Designing a minibinder against a Streptomyces I36 protein

Our target is a Streptomyces protein of peptidase inhibitor family I36. The site is a surface of strands and neighboring loops, rich in aromatic side chains.

Here is the target sequence: MSVRTLRKAAATLTASLTLAGGAVVAGGGTANAATCYGGAAYFSGETNYYPSSGTYVTTSRCNDINIKVANLIVTPSRKVKVCFYKSNGALNYCQSNYTTTYGSWTVVATDVKDGTRFRFAFESKAWVQAYRAA

And here is our starting binder, 81 residues long: NKKIIKILKDLKANVEENIARAERYLKNNPELVAAAKAGLGDGDGDEANQIRETKHLMEDLEQMKIMRIILEILIKILESQ

Every structure we discuss is computed, and so is every judgment about binding; nothing has been measured.

From the binder's first helix, Asn14 and Asn18 hydrogen-bond to the target backbone, and Arg21 rests on target Tyr131. From its third, Glu53 forms a salt bridge with target Arg132, and Leu57 lies against target Tyr42. We compare each variant with the parent sequence, the best design so far, and carry forward only edits that improve on it. Residues belong to the binder unless I assign them to the target.

1. We begin with arginine in place of Asn49, on the third helix, which ties with the parent sequence on predicted affinity. Asparagine only grazes target Pro51 and Thr55, whereas arginine lies against target Pro51 and Tyr56 and hydrogen-bonds to the backbone of target Thr55. But the binder shifts and Glu53 loses its packing on that tyrosine, so gains and losses may cancel.

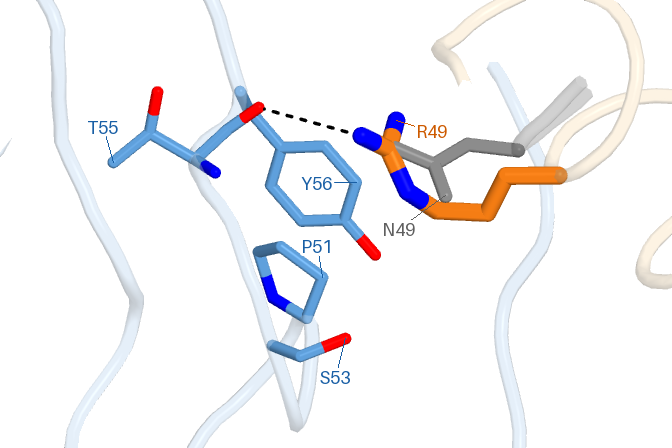
Arginine (orange) in place of Asn49 (gray), with target Pro51, Ser53, Thr55 and Tyr56 in blue. Here and below, any dashes link polar atoms that lie close in one sampled model; the discussion ignores those that don't recur across predictions.

2. Methionine in place of Gln50, together with asparagine in place of Asp60, is predicted to make the binder inferior to the parent sequence. Gln50 has no stable partner, while Asp60 hydrogen-bonds to target Tyr42 and Ser44. A neutral amide might accept those bonds less well, but the variant cannot be placed reliably, and we cannot separate the edits.

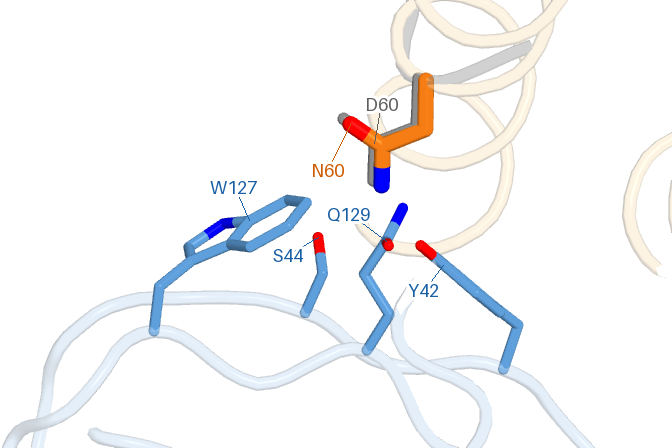
Asparagine in place of Asp60, overlaid on the parent's pose near target Tyr42 and Ser44.

3. Here we model glutamine in place of Asn28, on the first helix, and it appears to leave binding about the same. That seems reasonable for a conservative edit at a residue with no lasting target contact, although the variant's placement is uncertain.

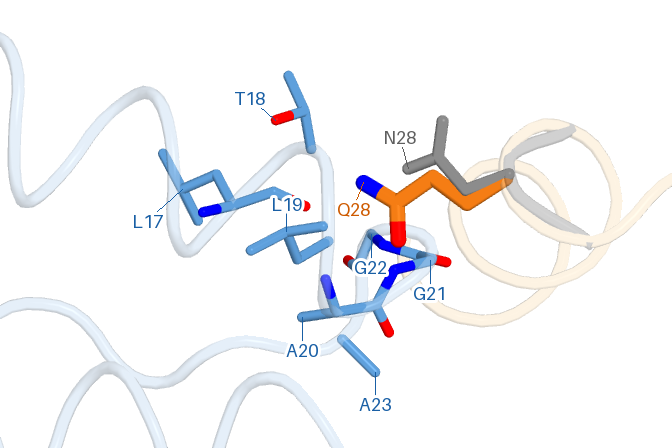
Glutamine in place of Asn28, overlaid on the parent's pose with target Leu17 through Ala23.

4. With isoleucine in place of Arg21, the target is predicted to be engaged far better than by the parent sequence. Arginine rests on target Tyr131 but brings its positive charge close to target Lys68. Isoleucine packs against both, presumably relieving the repulsion. As the binder shifts, Asn14 and Asn18 hydrogen-bond to that lysine and Glu17 settles against it, though Asp60 loses its bond to target Ser44. We keep this edit.

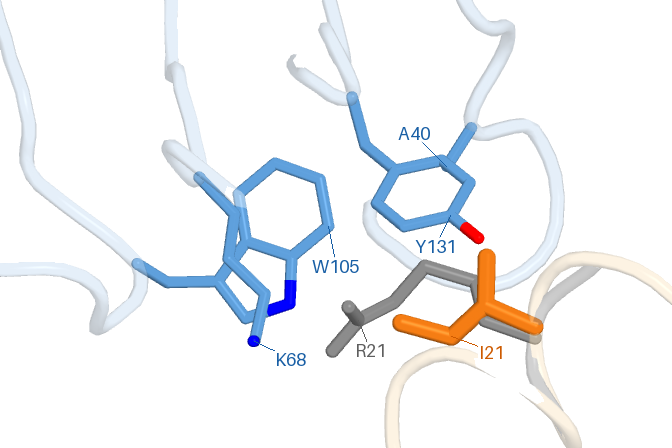
Isoleucine in place of Arg21 near target Lys68, Trp105 and Tyr131, with the old binder overlaid on the new pose.

5. Against this parent sequence, the variant with phenylalanine in place of Glu17 loses heavily on predicted affinity. Glutamate lies along target Lys68 and offers a complementary charge, which an aromatic ring lacks. That may be the cost, but we have no dependable pose to check.

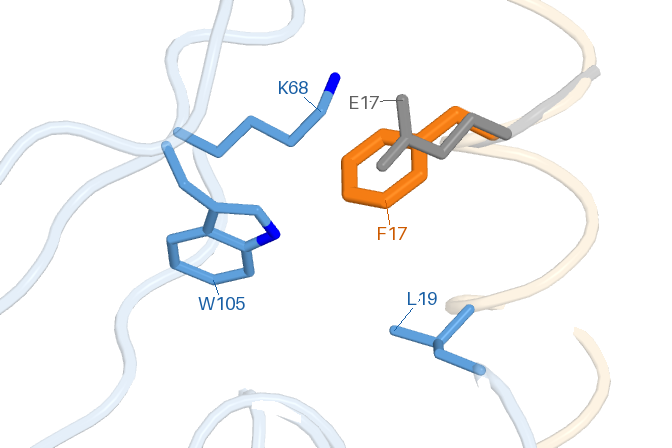
Phenylalanine in place of Glu17, overlaid on the parent's pose near target Lys68 and Trp105.

6. Methionine in place of Gln50, now alone, is expected to make the binder inferior to the parent sequence. Neither side chain holds a steady contact with the target, so the contacts do not explain the loss.

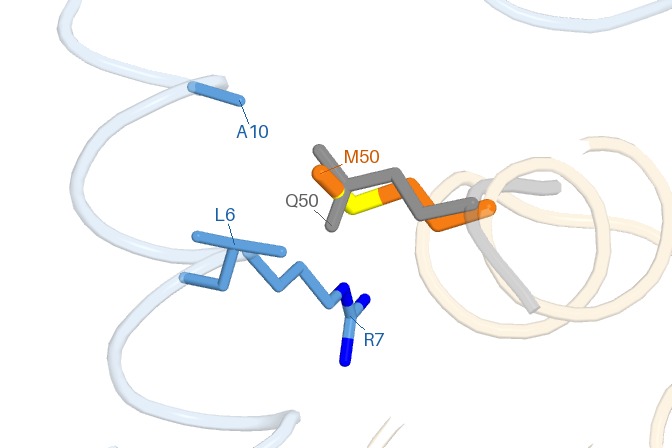
Methionine in place of Gln50, with target Leu6, Arg7 and Ala10.

7. Next we model tyrosine in place of Ala22, and it appears to impair binding severely. This first-helix alanine just brushes target Tyr131. Perhaps there is no room for a large ring, though the variant's position is too uncertain to show a clash.

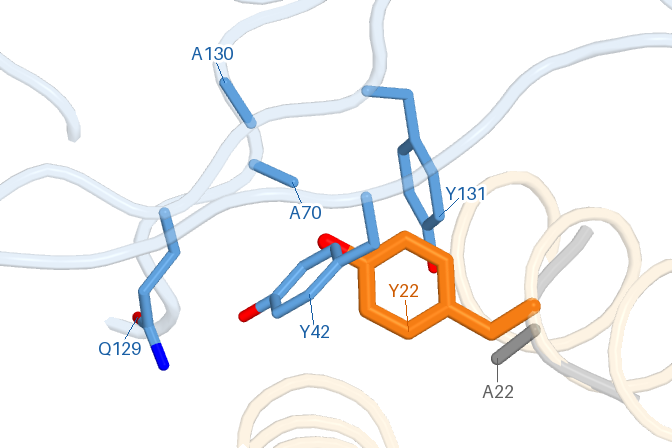
Tyrosine in place of Ala22, overlaid on the parent's pose near target Tyr42, Gln129 and Tyr131.

8. With arginine in place of Gln50, predicted binding is far worse than for the parent sequence. The binder shifts, and a position that had no regular partner now hydrogen-bonds to the backbone of target Gly39. It also puts a positive charge beside target Arg132, which may outweigh the new bond.

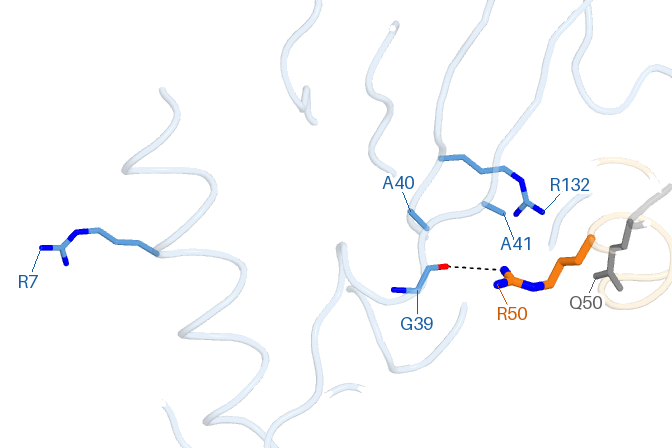
Arginine in place of Gln50, with target Gly39, Ala41 and Arg132.

9. The variant with leucine in place of Glu17 loses by a wide margin on computed affinity. Where glutamate met target Lys68, leucine meets the target's own Leu17 in a shifted pose. Asn14 and Asn18 both lose their bonds to the lysine, suggesting that glutamate helps hold this cluster together.

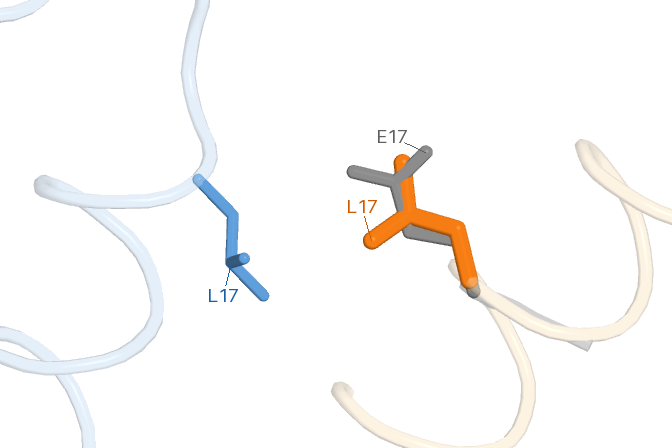
Leucine in place of binder Glu17 near target Leu17, with the old binder overlaid on the new pose.

10. Tyrosine in place of Arg24 is predicted to leave the binder on par with the parent sequence. Arginine skims target Tyr37 and Gly38 from the first helix; after a shift in pose, tyrosine skims only the glycine. Neither seems to contribute much.

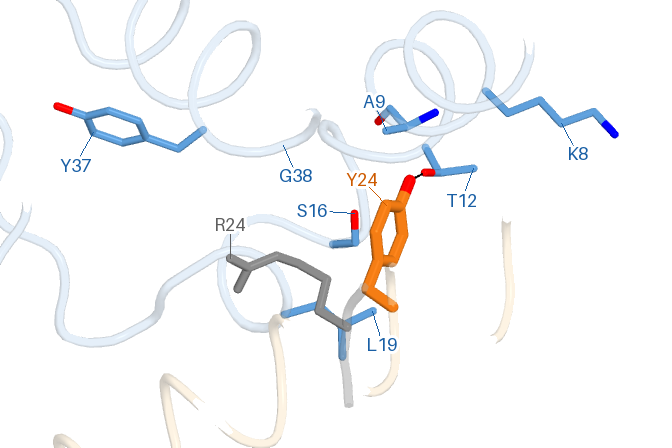
Tyrosine in place of Arg24, with target Tyr37 and Gly38.

11. Now we model valine in place of Arg24 with leucine in place of Gln50, and the pair appears to weaken binding greatly. Valine finds no stable partner, and leucine scarcely reaches target Ala41 and Arg132. The binder moves, with Asn14 and Asn18 trading target Lys68 for backbone bonds and Glu17 leaving it too. That may explain the loss, but we cannot blame either edit alone.

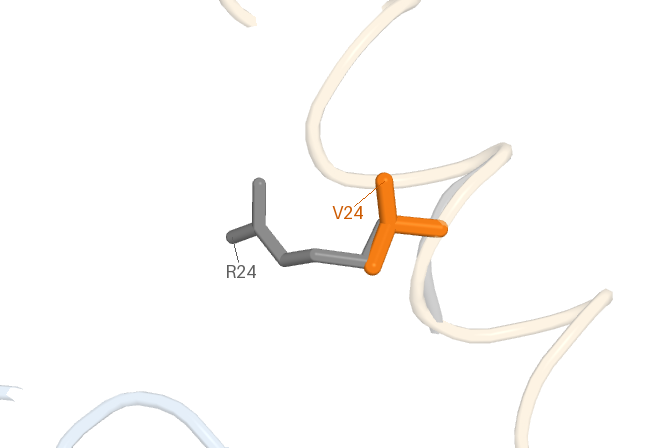
Valine in place of Arg24, with the old binder overlaid on the new pose and no target residue near enough to draw.

12. With tryptophan in place of Glu17, the target is expected to be engaged far less well than by the parent sequence. The packing on target Lys68 disappears, tryptophan finds no lasting substitute, and the binder adopts a different pose. As with phenylalanine and leucine, hydrophobic bulk seems a poor exchange for an acid beside that lysine.

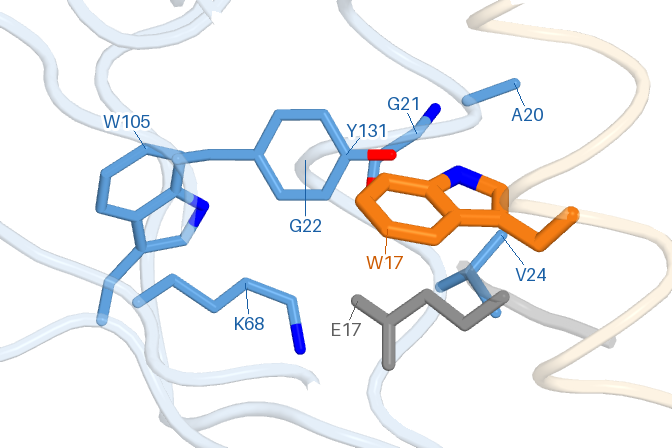
Tryptophan in place of Glu17, with target Lys68, Trp105 and Tyr131.

13. The variant with histidine in place of Glu47 and leucine in place of Glu53 falls far behind on predicted affinity. Glu47 has no steady contact, but Glu53 nestles against target Tyr42, Phe43 and Tyr56, hydrogen-bonds to the last, and pairs with target Arg132. Leucine can make neither polar interaction. That is a plausible cause, but the edits come together and the new pose is unreliable.

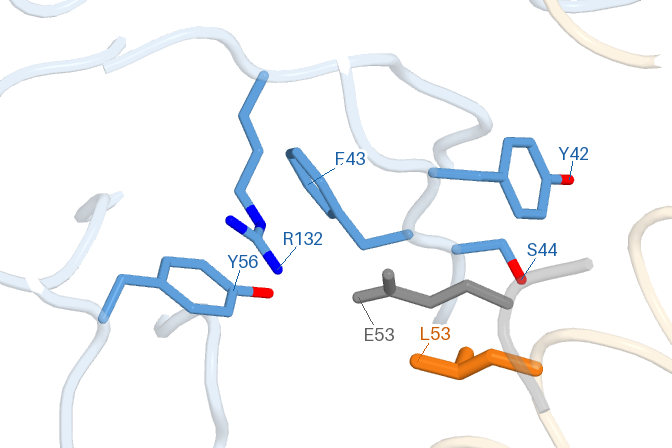
Leucine in place of Glu53, with target Tyr42, Phe43, Tyr56 and Arg132.

14. Glutamine in place of Met67 is predicted to make the binder superior to the parent sequence. Methionine, on the third helix, hardly reaches target Leu72; glutamine packs against it as the pose adjusts. A long side chain with a polar tip may suit this loop, which offers both hydrophobic surface and backbone groups. We carry Gln67 forward with Ile21.

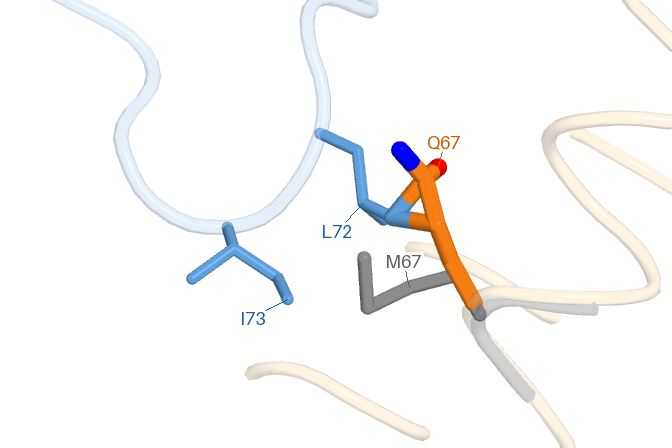
Glutamine in place of Met67, with target Leu72 and Ile73.

15. We next model aspartate in place of Ile21 with arginine in place of His56, and binding appears to suffer greatly. Aspartate retains the contact with target Tyr131 and forms a salt bridge with target Lys68, as does Glu17. Arginine exchanges histidine's glancing contacts for packing on target Trp127. Yet the binder shifts, and both asparagines release the lysine. Whichever edit is responsible, the added salt bridges apparently do not compensate.

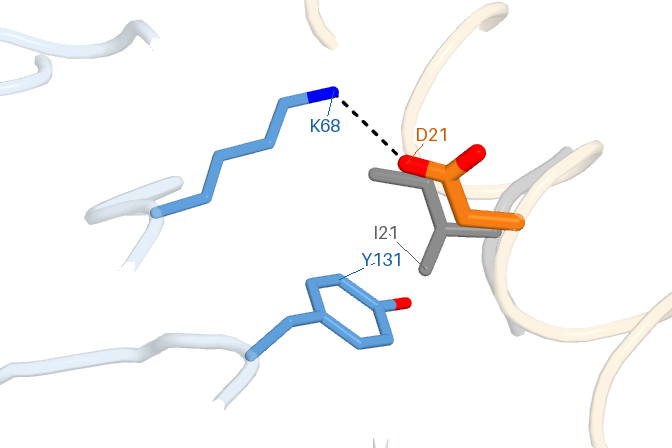
Aspartate in place of Ile21 near target Lys68 and Tyr131, with the old binder overlaid on the new pose.

16. With aspartate in place of Gln50, the target is predicted to be engaged about as well as before. In this parent sequence, glutamine touches target Leu19. Aspartate instead grazes target Arg132, and Arg24 gains a bond to the backbone of target Gly38. The acid seems tolerated but forms no salt bridge, and Gln50 stays.

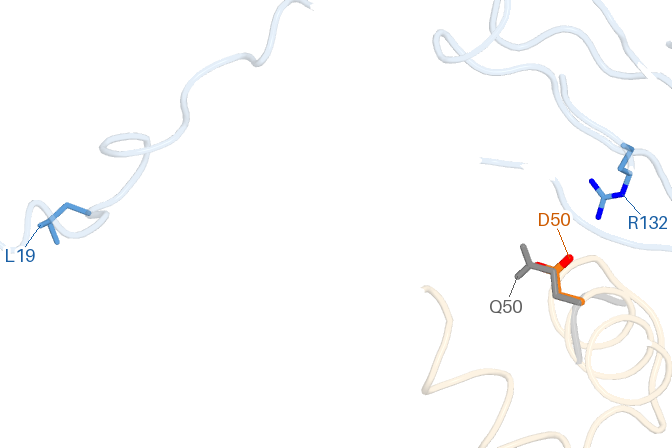
Aspartate in place of Gln50, with target Leu19 and Arg132.

17. Against the parent sequence, leucine in place of Asn18 loses heavily on modeled affinity. Leucine preserves the packing on target Ala70 and Tyr131 and the backbone hydrogen bond to that tyrosine. But it can only lean on target Lys68, where asparagine accepts a hydrogen bond. That bond probably matters, since even a new salt bridge from Glu17 to the lysine fails to make up the loss.

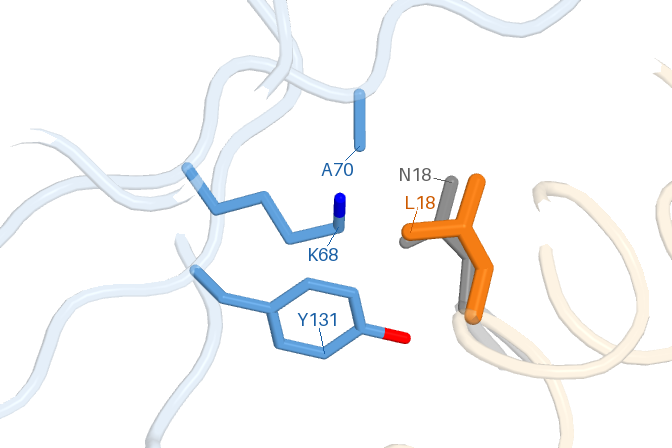
Leucine in place of Asn18, with target Lys68, Ala70 and Tyr131.

18. Tyrosine in place of Leu57 is expected to make the binder far inferior to the parent sequence. Both residues contact target Tyr42 and Tyr131, but the larger ring seems to displace the binder. The third helix gains contacts, while Asn14, Glu17 and Asn18 all lose their hold on target Lys68.

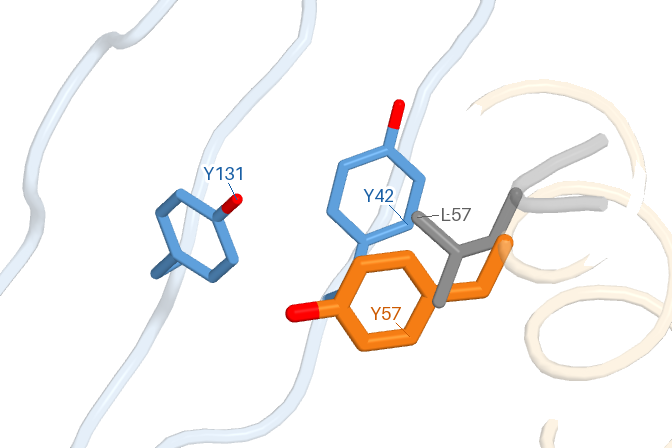
Tyrosine in place of Leu57, with target Tyr42 and Tyr131.

19. Here we model isoleucine in place of Tyr25 with arginine in place of Asn49, and the pair appears to enhance binding. Tyrosine contacts target Ala41; isoleucine also reaches target Ala40 and Tyr131, perhaps fitting more snugly. Arginine trades a backbone bond to target Ser53 for packing on target Pro51 and Tyr56, despite approaching target Arg132. As the pose shifts, Ile21 gains some packing while Glu53 and Leu57 lose some. Arg49 alone tied earlier, but in another parent sequence, so the credit remains undivided. We keep both edits.

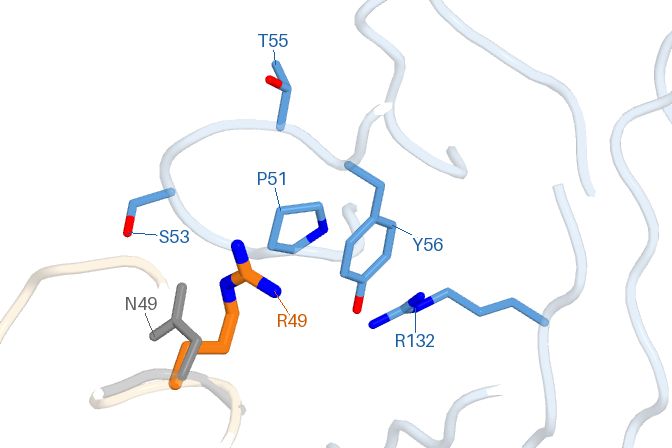
Arginine in place of Asn49 near target Pro51, Tyr56 and Arg132, with the old binder overlaid on the new pose.

Our best design therefore carries Ile21, Ile25, Arg49 and Gln67. It is predicted to bind far better than the start, with a confidently modeled interface.

Here is its sequence: NKKIIKILKDLKANVEENIAIAERILKNNPELVAAAKAGLGDGDGDEARQIRETKHLMEDLEQMKIQRIILEILIKILESQ

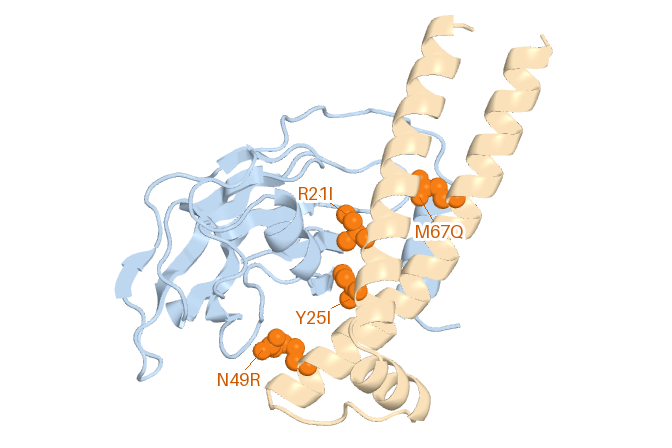
The final complex, with the target pale blue, the binder pale orange and the side chains that differ from the start as orange spheres.

So what does this target want? On the first helix, the predictions favor polar partners around target Lys68: asparagines at 14 and 18 to accept hydrogen bonds, and glutamate at 17 alongside. Next to these they favor isoleucine at 21, against target Lys68, Trp105 and Tyr131, a small residue at 22, and isoleucine at 25 when accompanied by Arg49.

On the third helix, they favor keeping Glu53 for target Tyr56 and Arg132, Leu57 against target Tyr42, and Asp60 bonded to target Tyr42 and Gln129. Gln63 and Met64 cover target Leu72, while Gln67 lies against target Ile73 and bonds to its backbone.

They argue against positive charge at 21, hydrophobic replacements at 17 or 18, tyrosine at 22 or 57, and methionine or arginine at 50. Above all, they favor preserving the hydrogen bonds to target Lys68: variants that give these up are predicted to bind far worse, whatever they gain elsewhere.